Tuning a helical minibinder against ZnuA

An isoleucine on a target helix, with small alanines nearby and charged side chains farther out, was the most distinctive residue of this site. The target was the zinc uptake binding protein ZnuA from an uncultured Oscillibacter species, and the binder was 63 residues long. All structures and binding effects here came from computation, not experiment.

Target sequence: MELDKKFRDFFETVDNKTMVFGDRFPLRYFADEYGLDCYAAFPGCSTQTEPSAATIAFLTRKVEQEKLGTVYYIEFSNHLVADSIAEATGAQTALFHSCHNVSQADMDAGATYLTLMEGNLETLKATMK

Starting binder: MSDKELIKEYVEKVFDAAKNKKASEEELERKISKMKELLSSIISEEDLDNLIDKQRKEYRKSR

That isoleucine was the target's I56. Binder helix 1 lay across it and the target's A53, A57 and A88, while helix 2 reached the target's L80, V81 and S84. Each variant was built on and compared with the best design so far, called the template.

1. A17->L left computed binding about level. On binder helix 1, the alanine had only grazed the target's E87 and A88, whereas leucine reached T89. Binder K34 lost touch with target E87, perhaps offsetting any gain, and the template stayed unchanged.

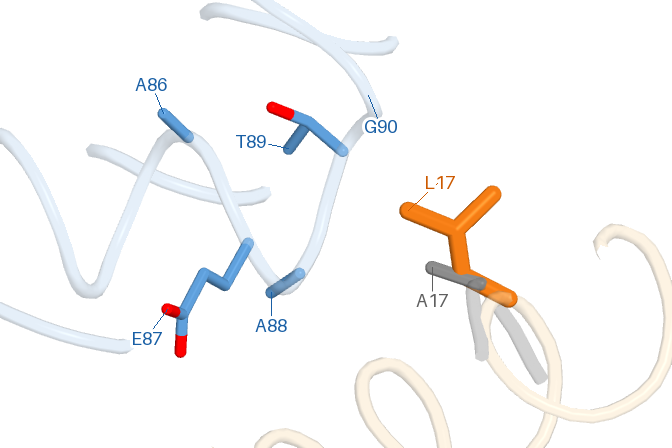
A17->L beside target E87, A88 and T89, with the old side chain gray, the new one orange and target residues blue. These views use one predicted model apiece and draw its polar contacts as dashes; the text counts only contacts that most of the models share.

2. With K31->L and L38->K, both in helix 2, computed binding fell steeply and no reliable complex emerged. K31 had merely brushed target E87, but L38 had nestled among the target's P51, I56, L80, V81 and S84. Burying a charge in that mostly nonpolar patch was the likelier problem, though neither substitution was tested alone.

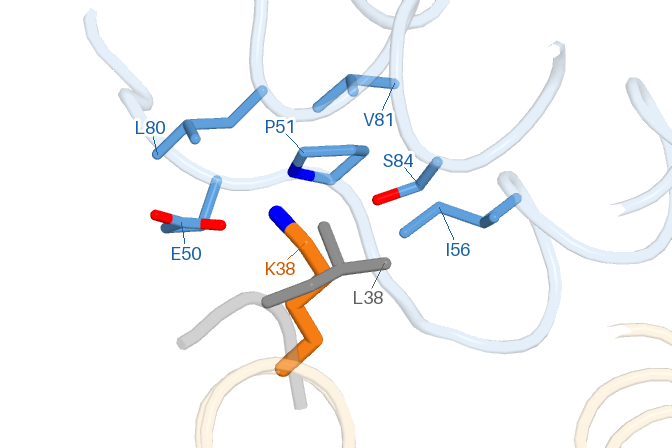
L38->K with target P51, I56, L80, V81 and S84.

3. V14->L lowered computed binding. Both side chains rested against target A88 from helix 1. Binder A17 gained contact with A88, and K31 formed a salt bridge to target E87 as K34 lost that residue. The contacts gave no clear reason for the drop, although leucine may have been too long for the space.

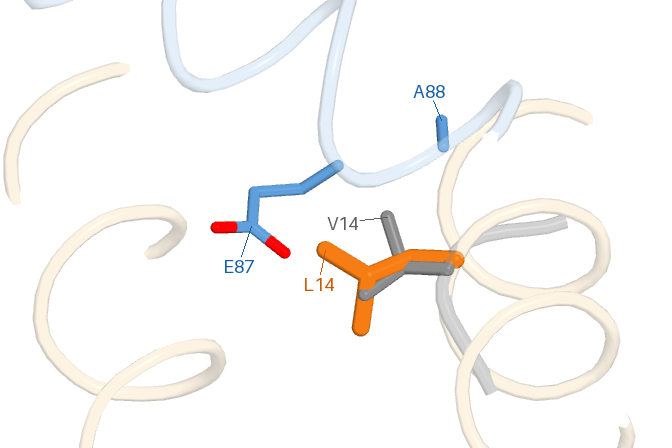
V14->L near target E87 and A88.

4. Combining M1->L, E9->I, A17->K and E37->G sent computed binding far down, leaving the binder's placement uncertain. M1 and A17 had been marginal contacts, but E9 had formed a salt bridge with target R61, and E37 had leaned on target L80. Losing that charge pair or loosening helix 2 with glycine could each have hurt.

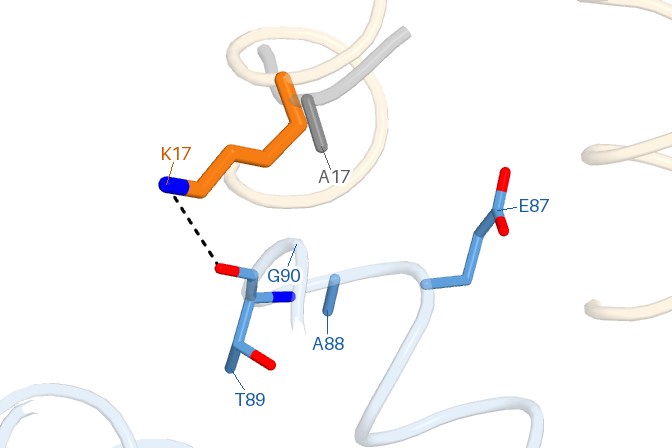
A17->K beside target residues E87 to G90.

5. K34->H raised computed binding and gave a new template. The helix 2 lysine had touched the target's L80, D83 and E87, with a salt bridge to D83. Histidine gave up L80 and D83 and hydrogen-bonded to E87. Binder K31 also settled against E87, and K21 hydrogen-bonded to the backbone of target G90. The compact polar ring may have seated this edge better than a long, flexible lysine.

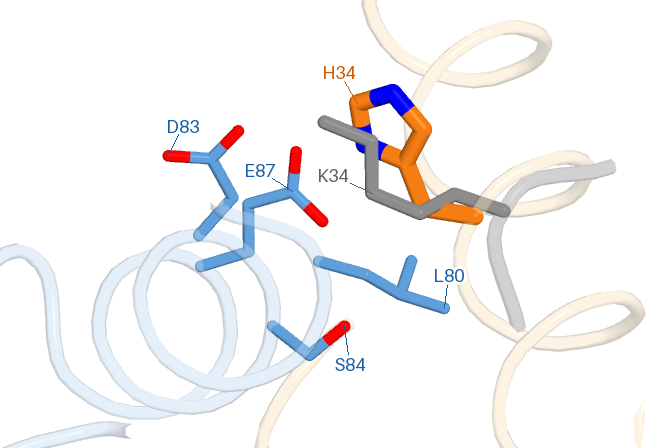
K34->H with target L80, D83, S84 and E87.

6. Computed binding dropped sharply for E9->W, K13->F, S41->W and I42->F, and the complex could not be modelled with confidence. The aromatics replaced the salt bridges from binder E9 and K13 to target R61 and E64, the S41 hydrogen bond to target E50, and the I42 contact with target A53. Lost polar partners and crowding were both plausible causes.

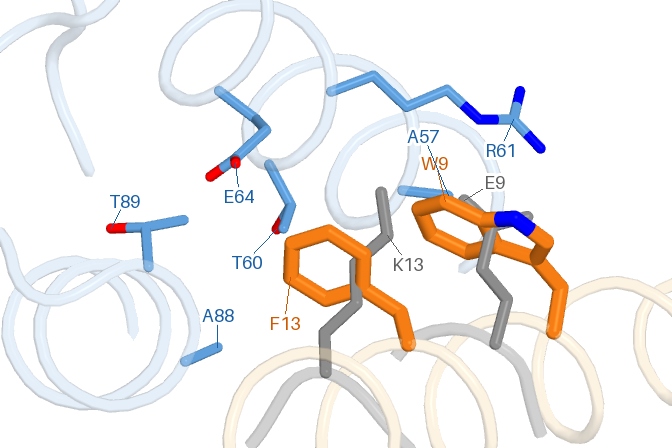
K13->F and E9->W near target T60, R61, E64 and A88.

7. L38->A with S41->M also brought computed binding down heavily, with no dependable binding mode. Alanine was probably too short to fill the leucine's place among target I56, L80 and V81, and methionine could not replace the serine's hydrogen bond to target E50. Their separate costs remained unknown.

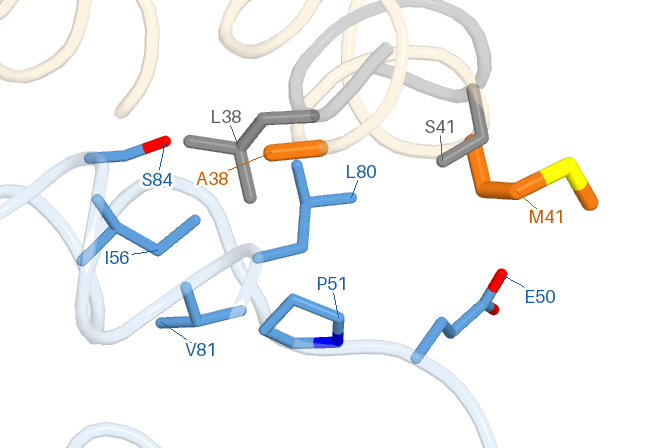
L38->A and S41->M with target E50, I56, L80 and V81.

8. A17->I plus E37->D produced a large fall in computed binding. Isoleucine pressed against the target's A88, T89 and G90, which alanine had only skimmed, and aspartate still touched target L80. However, binder K21 lost its contact and hydrogen bond with G90. That loss may have mattered, as may aspartate's poor helix-forming tendency.

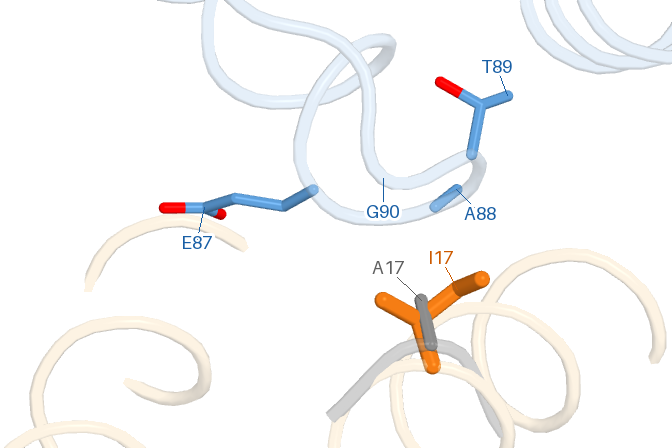
A17->I near target A88, T89 and G90.

9. For M1->I and L38->F, computed binding went down. The N-terminal residue lost its faint contact with target R61, while phenylalanine met the same target residues as leucine had. Binder K21 and H34 both lost their hydrogen bonds to the target, suggesting that the larger ring had nudged the binder out of position.

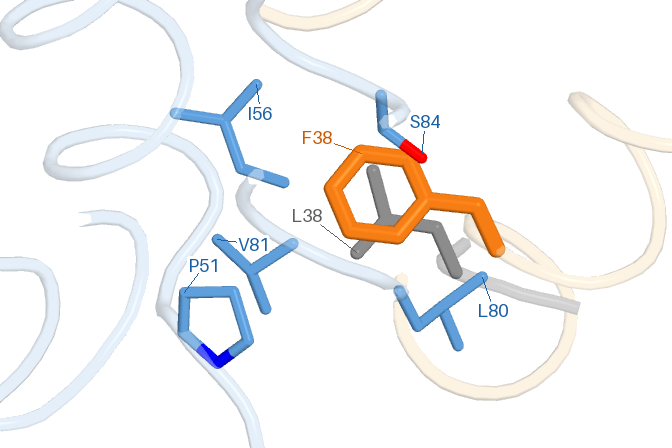
L38->F among target P51, I56, L80, V81 and S84.

10. E9->N and K31->A together cut computed binding severely, and no trustworthy complex was found. Neutral asparagine could not maintain the salt bridge to target R61, and alanine removed the long side chain lying against target E87. Either could have been responsible, as both took away a charge facing its opposite.

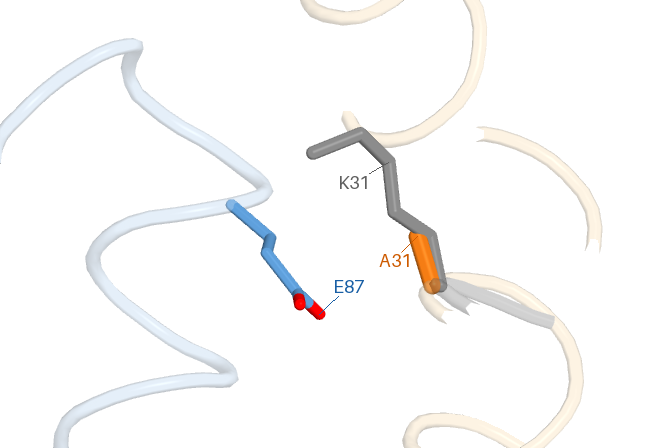
K31->A near target E87, with the variant laid onto the template's pose.

11. K13->Y alone drove computed binding far down and left the docking uncertain. From helix 1, the lysine had touched target A88 and formed a salt bridge with target E64. Tyrosine lacked both its charge and its flexibility. The position seemed ill suited to a ring, consistent with the phenylalanine in variant 6.

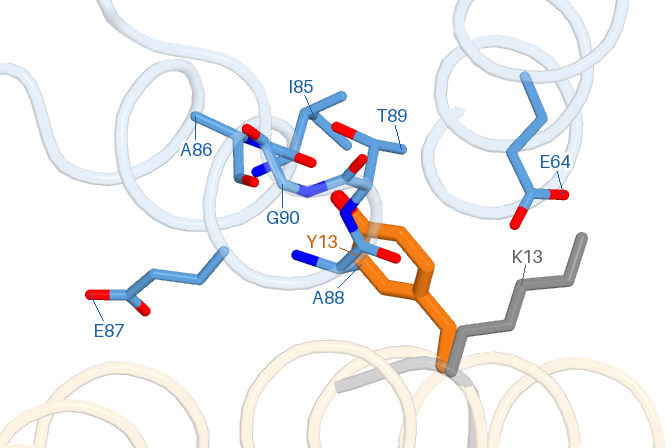
K13->Y near target E64 and A88, with the variant overlaid on the template's pose.

12. A steep decline in computed binding followed L6->V and I42->Y, again without a credible complex. Binder L6 had covered the target's A53, A54 and A57, and I42 had met A53 from the other helix. Such a flat alanine surface probably needed a close fit, with valine falling short or tyrosine taking too much room.

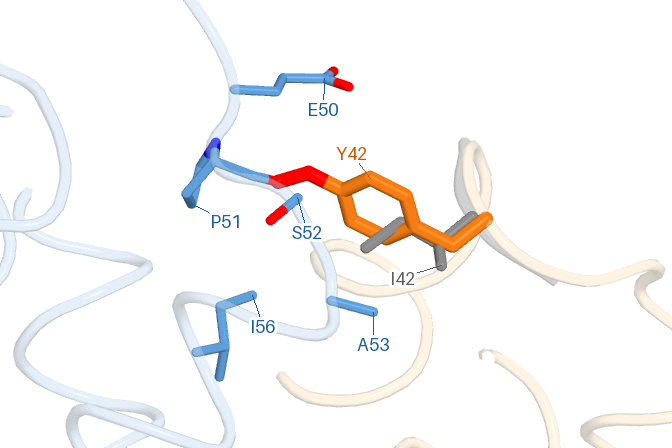
I42->Y beside target P51, A53 and I56.

13. A17->V made no real difference to computed binding and was not kept. Valine made firmer contact with target A88 and T89, while binder K21 no longer rested against target G90. As with leucine, extra nonpolar contact at this edge brought no net benefit.

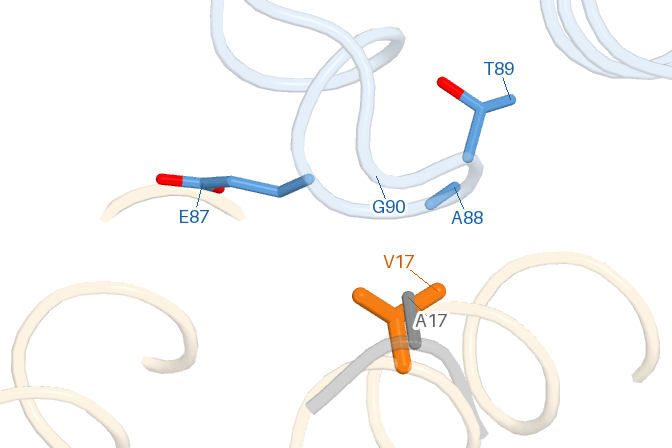
A17->V next to target A88, T89 and G90.

14. With M1->S, E9->Y, K31->R and L39->N, computed binding plunged and the binder had no convincing placement. The salt bridge to target R61 was again removed, although arginine preserved the charge facing target E87. L39 had only grazed target I56, but a polar replacement might have disturbed the binder's own core. No single cause could be identified.

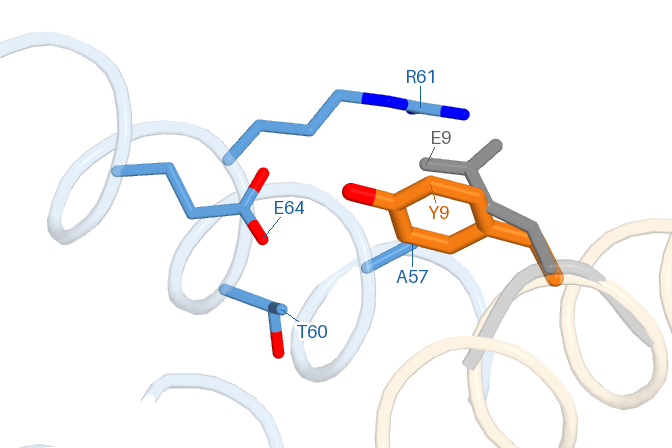
E9->Y near target A57, T60, R61 and E64.

15. Computed binding went up with Y10->F and Q55->N, and both entered the template. Phenylalanine kept the tyrosine's contacts with target I56, S84 and A88 but gave up its hydrogen bond to the S84 backbone. Binder H34 also gained contact with target L80. Position 55, on helix 3, had no lasting target contact either way. A plain ring may have suited the largely nonpolar spot better, though Y10->F was never isolated.

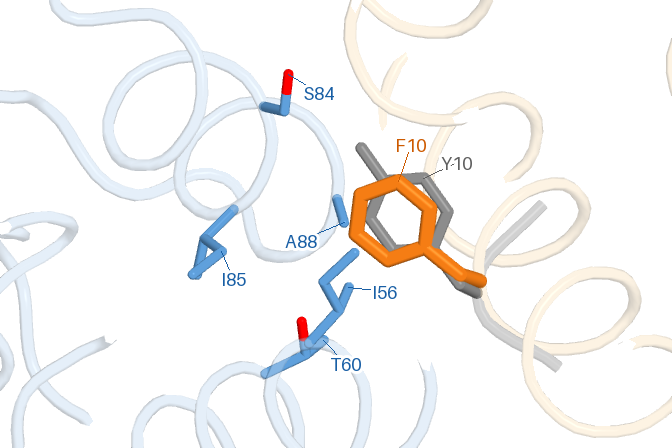
Y10->F with target I56, S84, I85 and A88.

16. F10->Y, H34->E, E37->K and L38->K took computed binding far down, with no well-defined complex. Besides restoring the hydroxyl at position 10 and reversing the charge beside target L80, they put an acid by target E87 and a lysine into the patch around target I56 and V81. Charge repulsion and charge burial were the likeliest explanations.

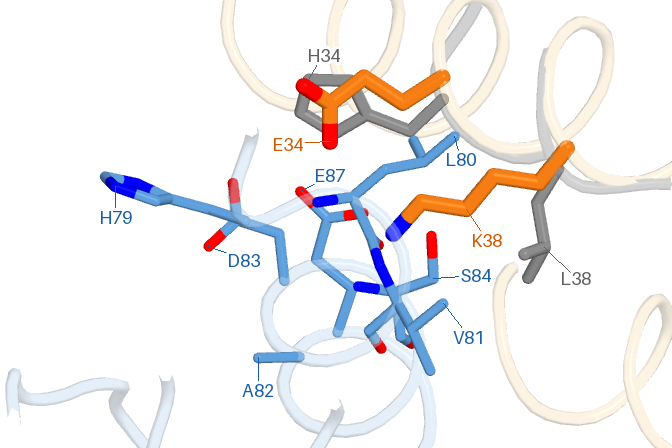
L38->K and H34->E near target L80, V81, D83 and E87, with the variant placed on the template's pose.

17. D3->Q with H34->K reduced computed binding. On helix 1, glutamine held target A53 more loosely than aspartate had. Lysine regained the salt bridge to target D83 but lost the hydrogen bond to E87, while binder K13 gained target T60 and L6 lost target A57. This agreed with the preference for histidine in variant 5, though D3->Q may have contributed.

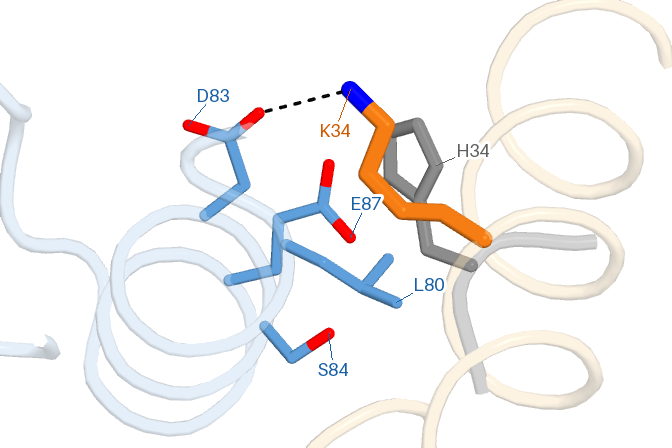
H34->K with target L80, D83, S84 and E87.

18. A17->V, E37->K, L39->F and Y59->W lifted computed binding, and all were carried forward. Valine rested on target A88 and T89, lysine kept the contact with target L80, and phenylalanine reached firmly to target I56, which leucine had only brushed. Position 59 on helix 3 still made no stable target contact. Binder F10 gained target I85, while L38 lost target P51. Since A17->V had been neutral alone, fuller coverage of I56 was an appealing but unproven explanation.

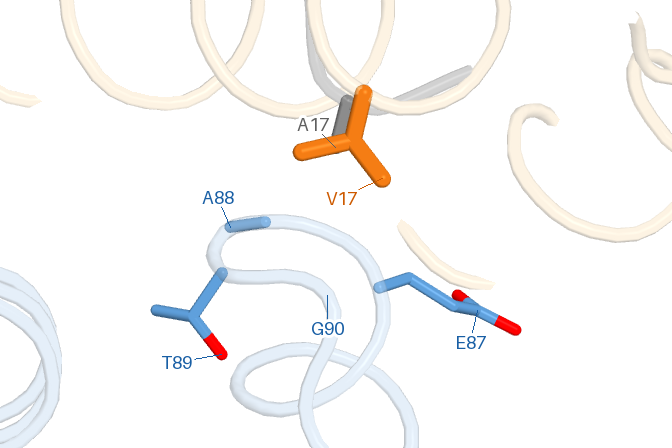
A17->V beside target E87, A88, T89 and G90.

19. V17->I left computed binding essentially unchanged, so valine stayed. Isoleucine kept target T89 and traded A88 for G90, while binder E9 lost its salt bridge to target R61. This tolerance cast suspicion on E37->D in variant 8, although the templates differed. It also suggested that the bridge was not indispensable.

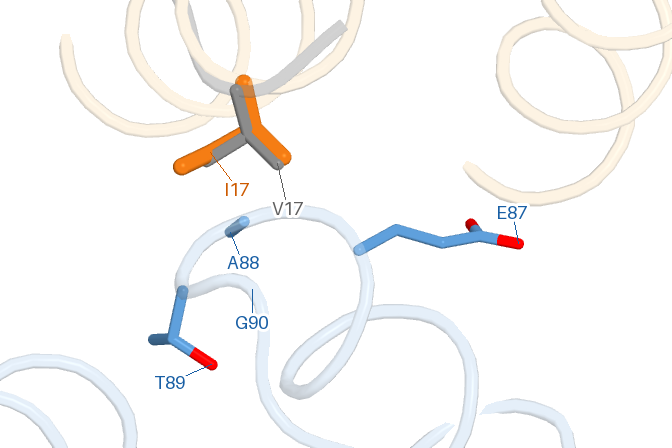
V17->I with target A88, T89 and G90.

The best design was variant 18, with a confidently modelled interface and computed binding far above the start. It carried Y10->F, A17->V, K34->H, E37->K, L39->F, Q55->N and Y59->W.

Final binder: MSDKELIKEFVEKVFDVAKNKKASEEELERKISHMKKLFSSIISEEDLDNLIDKNRKEWRKSR

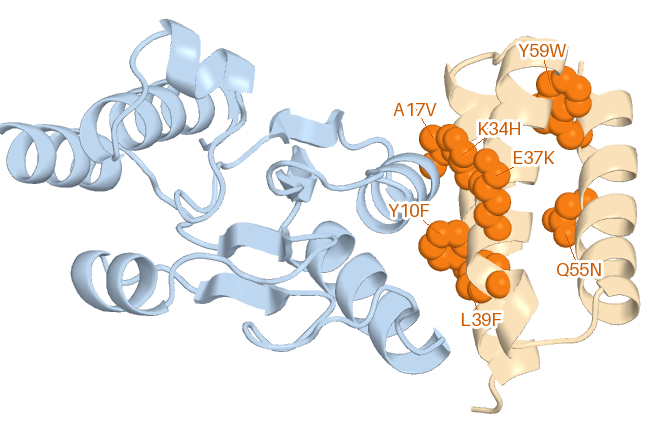
The final complex, with the target pale blue, the binder pale orange and side chains that differ from the start as orange spheres.

Overall, the predictions favored a closely fitted nonpolar center. Binder F10, L38 and F39 surrounded target I56, with L38 also covering L80 and V81, while binder L6, I7 and I42 covered target A53. Valine beat leucine at position 14, opposite target A88, whereas position 17 accepted several aliphatic side chains without a clear gain.

Around that center, the predictions favored polar partners: binder K13 for target E64, H34 and K31 beside target E87, K21 at the G90 backbone and, less certainly, E9 for target R61. The clearest thing to avoid was a ring at position 13. On the weaker evidence of combined substitutions, the predictions also disfavored charge or a change of size at 38, aromatics at 42, and glycine or aspartate at 37.